Designing a minibinder against intraflagellar transport protein 25 homolog

This site on intraflagellar transport protein 25 homolog posed a mixed chemical problem. It consisted mostly of loops, with acidic side chains close to aromatic and aliphatic ones, so a binder had to cover nonpolar surface without leaving charged groups stripped of water and unpaired.

Target sequence: MIDAALSSSGTQIVLASSSDENYPPENILNGNTETFWISTGMFPQEVIVRFRSLVKIALVTMHSYNVKTLKIEKNTLNDTLEFEPVAEKEFECTEGHLQTNSFSLPGTGVTHLRFIITAGYDHFVSVHRVTVDGAQE

Starting binder, 92 residues: GLENISPEAREILEPFLPIIEELGKRAEEKGWEFELRVKNKSLSVALFKKGEDGGPLPYAAIYVNNIDELKDNPELVEWVKEQIKKMERKLQ

Every structure and every effect on binding described here came from computation, not from experiment. Each round made one substitution in the best design so far, which changed only when a variant was carried forward.

Round 1. Introduced into this binder, threonine in place of Tyr63 was a predicted setback for binding. The tyrosine, on the binder's third strand, had rested against target Thr40. Threonine kept that contact and hydrogen-bonded to target Asp20, but binder Arg37 lost its salt bridge to that aspartate, and binder Glu35 lost contacts with target Asn22 and Tyr23. Removing the ring may have unsettled the surrounding polar network.

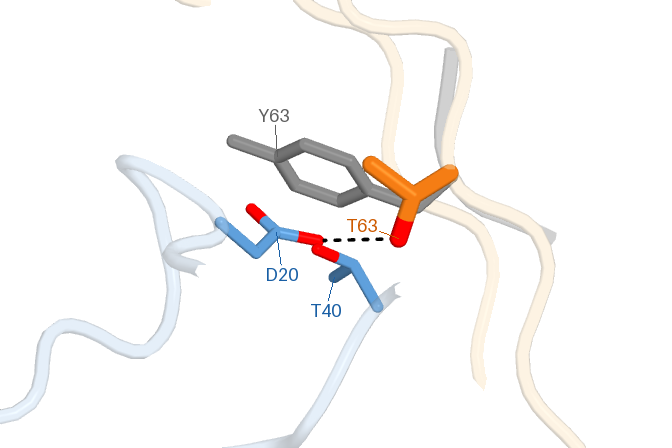
Threonine (orange) in place of Tyr63 (gray), with the old binder laid onto the new pose and target Asp20 and Thr40 in blue. Only one of the repeated predictions is pictured each time, with dashes for its possible hydrogen bonds; the discussion ignores those that don't recur across predictions.

Round 2. Between the best design so far and the variant with asparagine in place of Lys39, the better predicted binder was the former, by a wide margin. This first-strand lysine had formed a salt bridge with target Glu21, and the variant could not be placed reliably on the target. Asparagine probably lacked both the charge and the reach for that pairing.

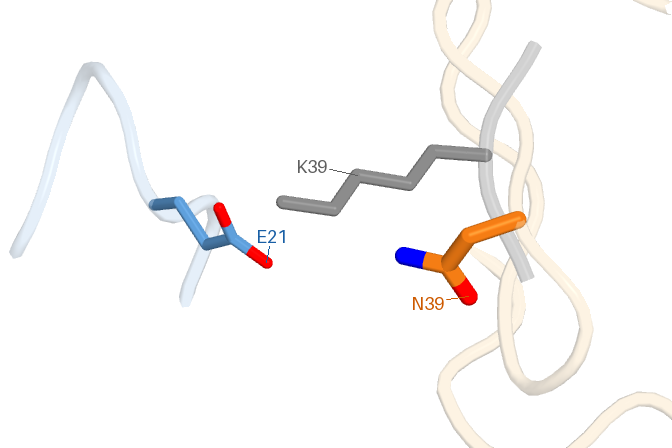
Asparagine in place of Lys39, shown with target Glu21.

Round 3. The variant with methionine in place of Ala60 was modelled as a far weaker binder than the best design so far. The third-strand alanine had only grazed target Phe124. No dependable bound arrangement emerged with methionine, so crowding by the longer side chain was a plausible but unconfirmed cause.

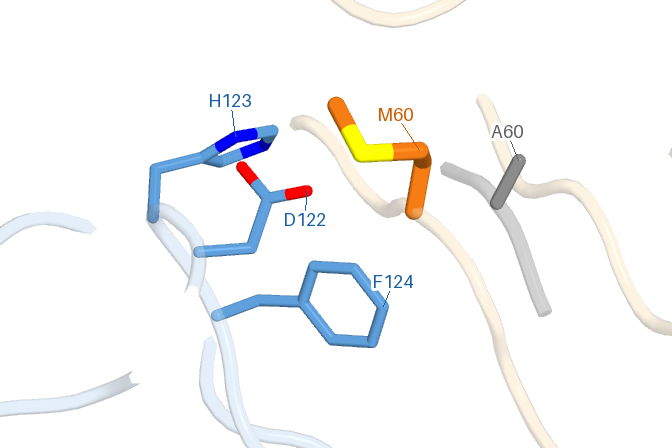
Methionine in place of Ala60, with target Asp122, His123 and Phe124.

Round 4. On this prediction, lysine in place of Arg37 would make binding much weaker. From the first strand, arginine had made a salt bridge to target Asp20, whereas the variant's docking was uncertain. Since the positive charge was preserved, the position probably depended on arginine's longer reach or on its flat guanidinium group, which can engage both oxygens of a carboxylate.

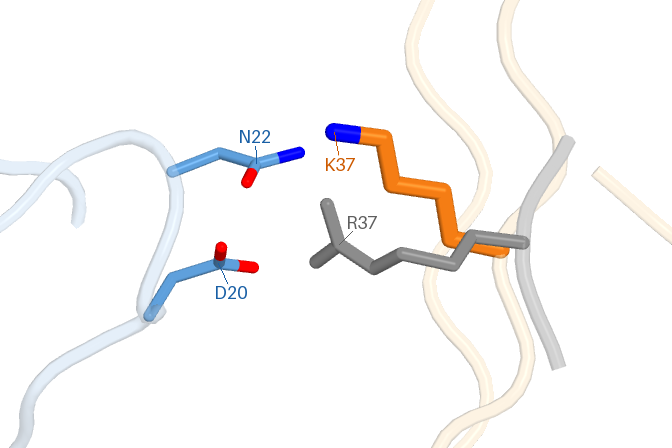
Lysine in place of Arg37, laid onto the earlier design's pose, with target Asp20 and Asn22.

Round 5. Putting histidine in place of Lys86 set predicted binding back. The lysine had reached from the third helix to pair with target Asp122, and the model found no convincing placement for the variant. Histidine is shorter and mostly uncharged at neutral pH, which likely made it a poor salt-bridge partner.

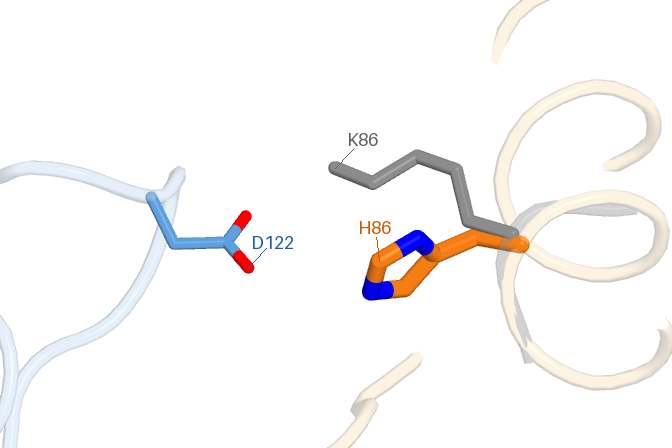
Histidine in place of Lys86, laid onto the earlier design's pose, with target Asp122.

Round 6. Of the best design so far and the variant with isoleucine in place of Tyr59, the better predicted binder was the variant, which was carried forward. The third-strand tyrosine had leaned on target Glu95 and hydrogen-bonded to it, while isoleucine merely brushed target Phe124. These contacts did not explain the gain, although beta-branched residues suit strands and isoleucine may have steadied this one.

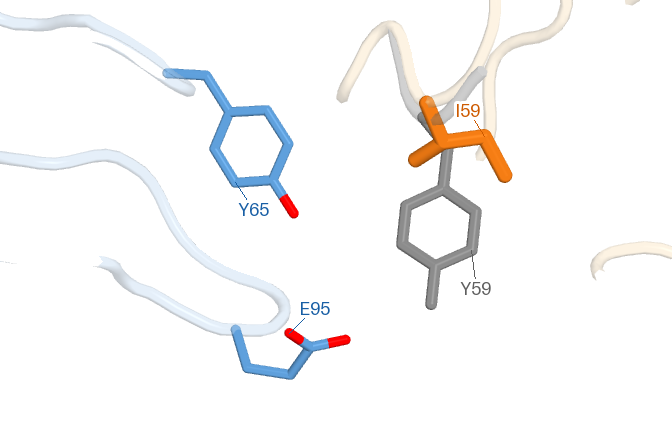
Isoleucine in place of Tyr59, with target Tyr65 and Glu95.

Round 7. With aspartate in place of Gln83, the binder was predicted to be far weaker than the best design so far. The glutamine, on the third helix, had hydrogen-bonded to target His123. The variant gave no trustworthy complex. Aspartate may have been too short for that bond, and it brought a negative charge toward a target loop already carrying Asp122.

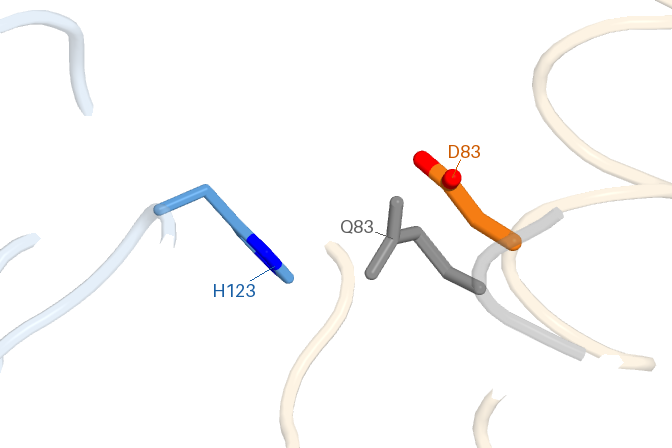
Aspartate in place of Gln83, shown with target His123.

Round 8. By the computation, glutamine in place of Leu57 would weaken binding. This third-strand leucine had nestled against target Tyr65, Gly96, His97 and Leu98. Glutamine held only Tyr65 and Gly96, and binder Glu52 lost its backbone hydrogen bond to Gly96. New contacts, including a salt bridge from binder Lys90 to target Asp122, apparently could not repay the lost nonpolar packing.

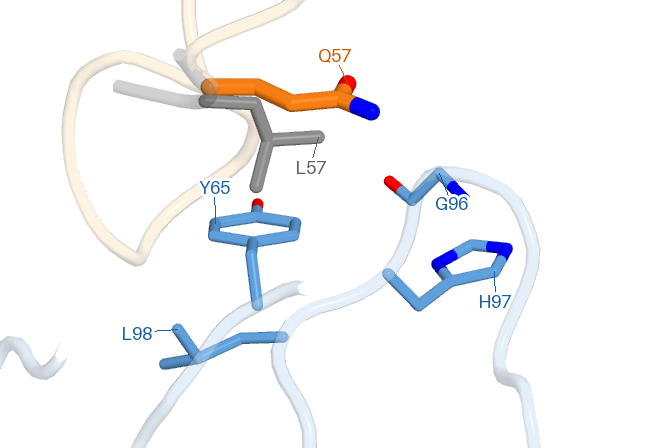
Glutamine in place of Leu57, with target Tyr65, Gly96, His97 and Leu98.

Round 9. Introducing lysine in place of Leu57 was a large setback for predicted binding. Where leucine had fitted against target Tyr65 and the loop from Gly96 to Leu98, the variant had no well-defined binding position. Partly burying a charge there probably cost even more than burying glutamine's neutral amide.

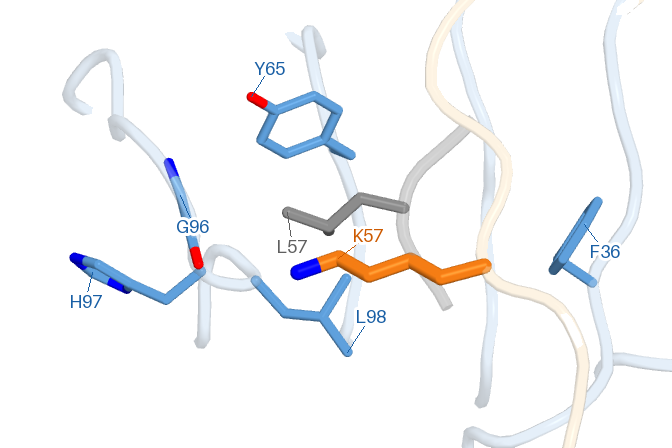
Lysine in place of Leu57, laid onto the earlier design's pose, with target Phe36, Tyr65, Gly96, His97 and Leu98.

Round 10. Set against the variant with phenylalanine in place of Glu35, the best design so far was much the better predicted binder. The first-strand glutamate had hydrogen-bonded to target Asn22 and Tyr23 and lain against the tyrosine. The variant's placement was unreliable, perhaps because a phenyl ring added bulk while offering nothing to those hydrogen-bond donors.

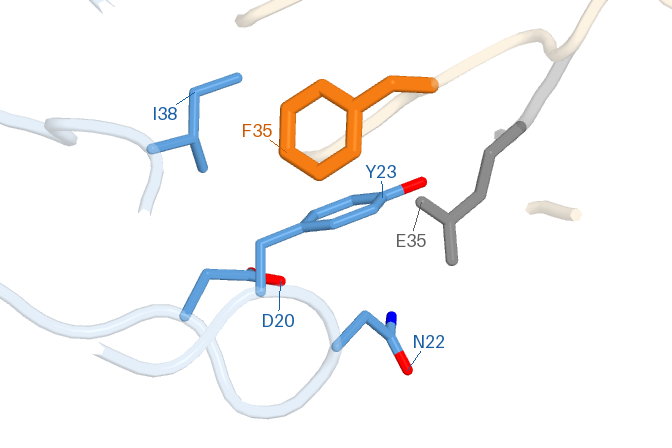
Phenylalanine in place of Glu35, with target Asp20, Asn22, Tyr23 and Ile38.

Round 11. The variant with arginine in place of Ser42 was a stronger predicted binder than the best design so far, and it was carried forward. The second-strand serine had made no consistent target contact. Arginine reached the backbone of target Ser19 with a hydrogen bond and formed a salt bridge with target Glu21, while binder Tyr63 gained contacts with target Asp20 and Ile38. A long cation beside this acidic loop seemingly outweighed losses elsewhere, such as the bond from binder Glu35 to target Asn22.

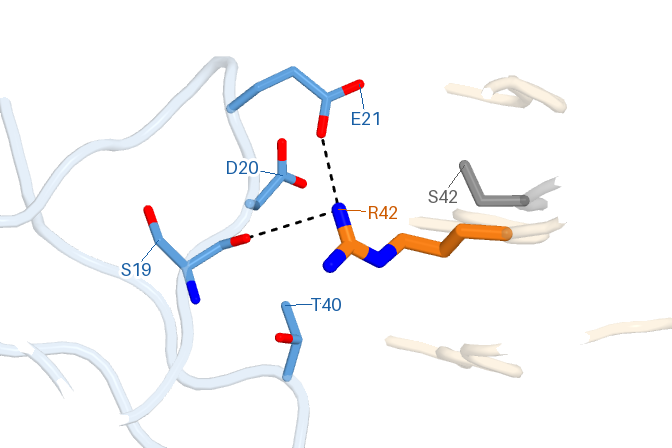
Arginine in place of Ser42, with target Ser19, Asp20, Glu21 and Thr40.

Round 12. On this prediction, histidine in place of Tyr63 would leave binding about the same, so tyrosine stayed. Both residues hydrogen-bonded to target Asp20 and lay against target Ile38 and Thr40, though histidine no longer packed against the aspartate. Taken with the threonine result, this suggested that the position suited a flat ring bearing a hydrogen-bond donor.

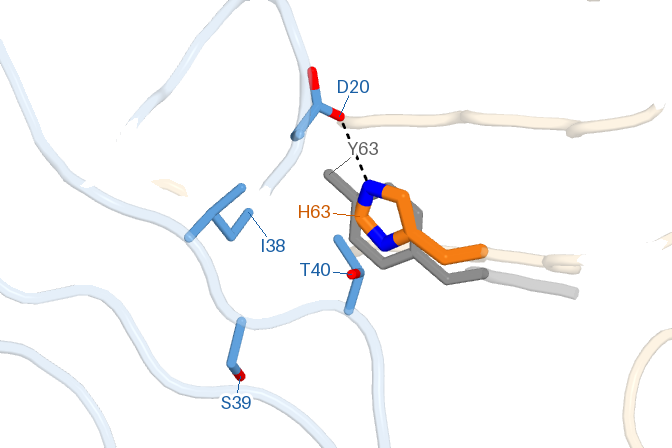
Histidine in place of Tyr63, with target Asp20, Ile38, Ser39 and Thr40.

Round 13. Introduced into this binder, isoleucine in place of Phe48 was a large predicted improvement, and it was carried forward. Both side chains reached from the second strand to target Tyr23 and Phe36. Binder Glu35 switched its hydrogen bond from target Tyr23 to Asn22, binder Pro56 regained contact with target Glu34, and some packing against target Ile38 and His123 disappeared. The smaller, branched residue may have fitted the aromatic patch more comfortably, but the contacts did not account for the size of the gain.

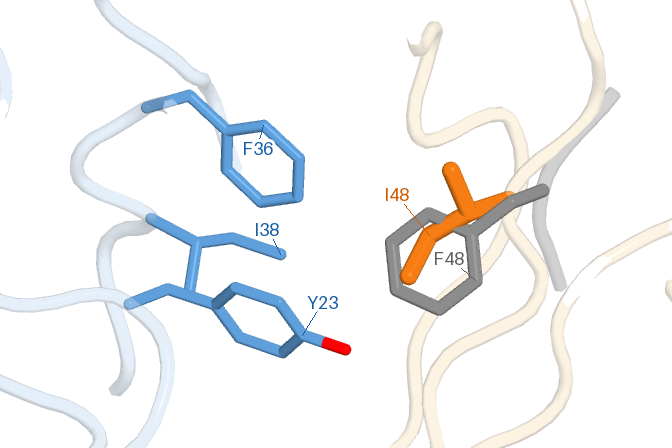
Isoleucine in place of Phe48, with target Tyr23, Phe36 and Ile38.

Round 14. Between the best design so far and the variant with glutamine in place of Glu52, neither was predicted to bind appreciably better, and glutamate remained. Either loop residue sat against target Gly96 and made a backbone-to-backbone hydrogen bond with it. A main-chain interaction presumably had little need of the side chain's charge.

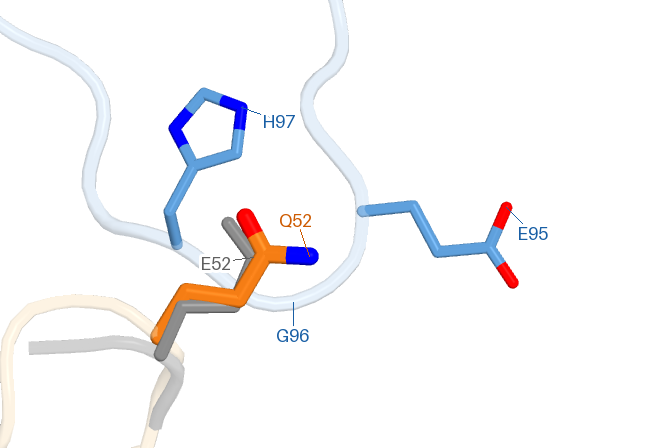
Glutamine in place of Glu52, with target Glu95, Gly96 and His97.

Round 15. The variant with tryptophan in place of Pro58 was computed to bind far more weakly than the best design so far. The third-strand proline had touched target Phe36 and Ser126. Tryptophan spread across target Tyr23, Phe36, Ile38 and Phe124, but binder Ile48 lost its contact with Tyr23. The links from binder Glu35 to target Asn22 and from binder Arg37 to target Glu21 also vanished. The bulky indole seemed to win its contacts by displacing its neighbours.

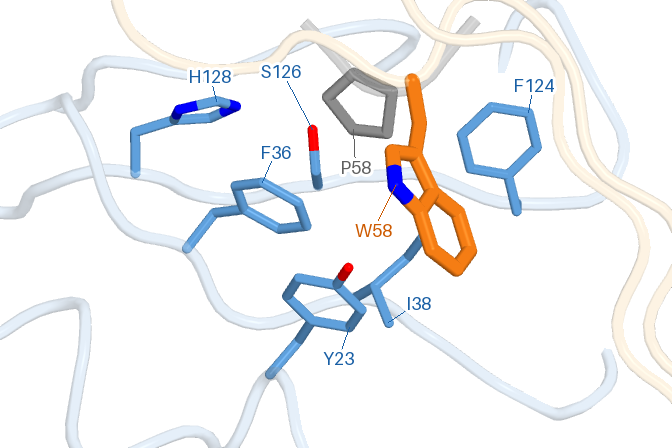
Tryptophan in place of Pro58, with target Tyr23, Phe36, Ile38, Phe124, Ser126 and His128.

Round 16. Histidine in place of Tyr63, now in the binder carrying Ile48, was predicted to make no real difference and was not kept. The ring again preserved the hydrogen bond to target Asp20 and the packing against target Ile38 and Thr40. Binder Glu35 gained packing against target Asn22 but also came near the like-charged Asp20, effects that may have cancelled.

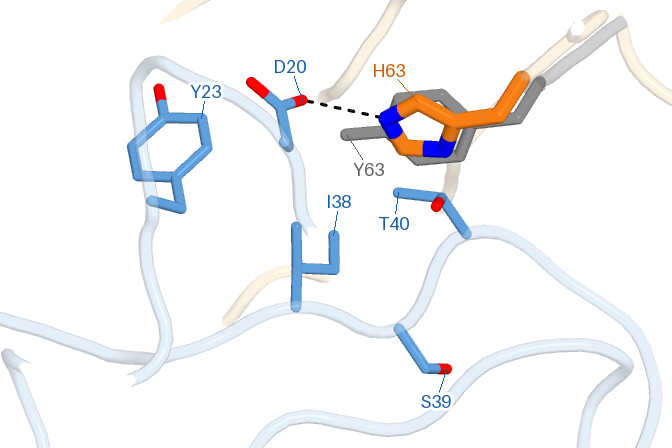
Histidine in place of Tyr63, with target Asp20, Tyr23, Ile38, Ser39 and Thr40.

Round 17. Placed in this binder, proline in place of Ala61 was a setback for modelled binding. Like the third-strand alanine, proline touched target Phe124 and made a backbone hydrogen bond to target His123, and it also reached target Ile38. Farther away, binder Gly54 gained a bond to target Thr33 while binder Glu52 lost its hold on target Gly96. Proline's constrained backbone may have distorted the strand and shifted the preceding loop.

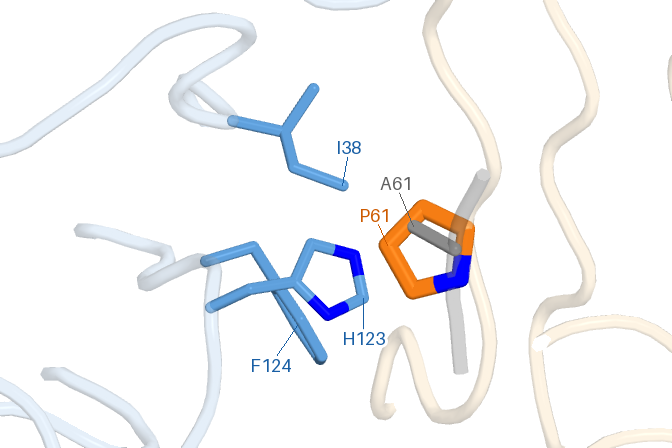
Proline in place of Ala61, with target Ile38, His123 and Phe124.

Round 18. Of the best design so far and the variant with lysine in place of Glu52, neither had a clear predicted advantage, so glutamate was retained. Lysine preserved the loop's contacts with target Gly96, added a hydrogen bond to the backbone of target Glu95 and touched target His97. That even a charge reversal was tolerated again suggested that the main chain did the work.

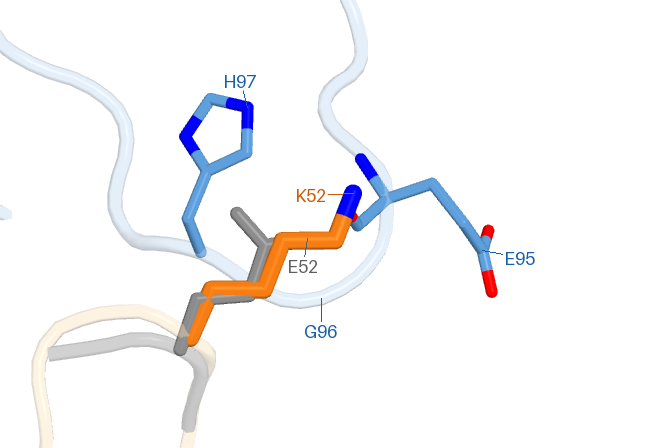
Lysine in place of Glu52, with target Glu95, Gly96 and His97.

The best design overall came from round 13 and combined arginine in place of Ser42, isoleucine in place of Phe48 and isoleucine in place of Tyr59. It was predicted to bind far better than the start, with a confidently modelled interface.

Final sequence: GLENISPEAREILEPFLPIIEELGKRAEEKGWEFELRVKNKRLSVALIKKGEDGGPLPIAAIYVNNIDELKDNPELVEWVKEQIKKMERKLQ

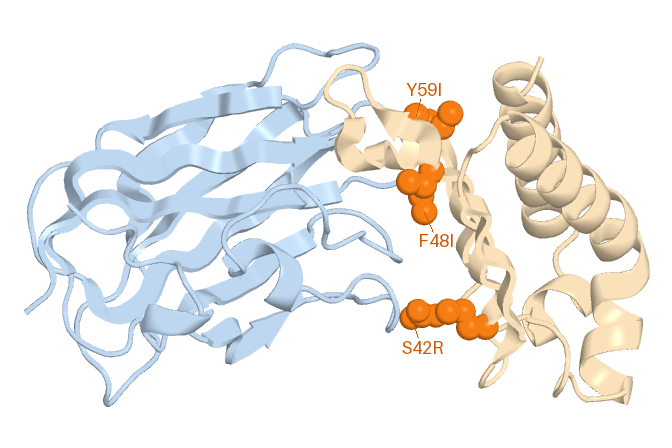
The whole final complex, with the target in pale blue, the binder in pale orange and the side chains that differ from the start as orange spheres.

For the target's acidic loops, the predictions favored long, positively charged binder side chains. In the final model, Arg37 paired with target Asp20 and Glu21, Lys39 with target Glu21, and Lys86 with target Asp122, while Arg42 hydrogen-bonded to target Ser19 and Thr40. They also favored hydrogen-bonding residues at binder positions 35 and 83, here glutamate and glutamine, and a polar ring, tyrosine or histidine, at 63.

For the nonpolar surface, they favored compact binder residues: Ile48 against target Tyr23 and Phe36, Leu57 against target Tyr65 and the Gly96 loop, Pro58 against target Phe36, and Ala61 against target Phe124, with isoleucine at 59. Binder position 52 accepted acidic, neutral and basic side chains with its backbone bond intact. The changes to avoid, on these predictions, were shortening or neutralizing the salt-bridging residues, a polar or charged residue at 57, bulky replacements at 35, 58 or 60, aspartate at 83, threonine at 63 and proline at 61.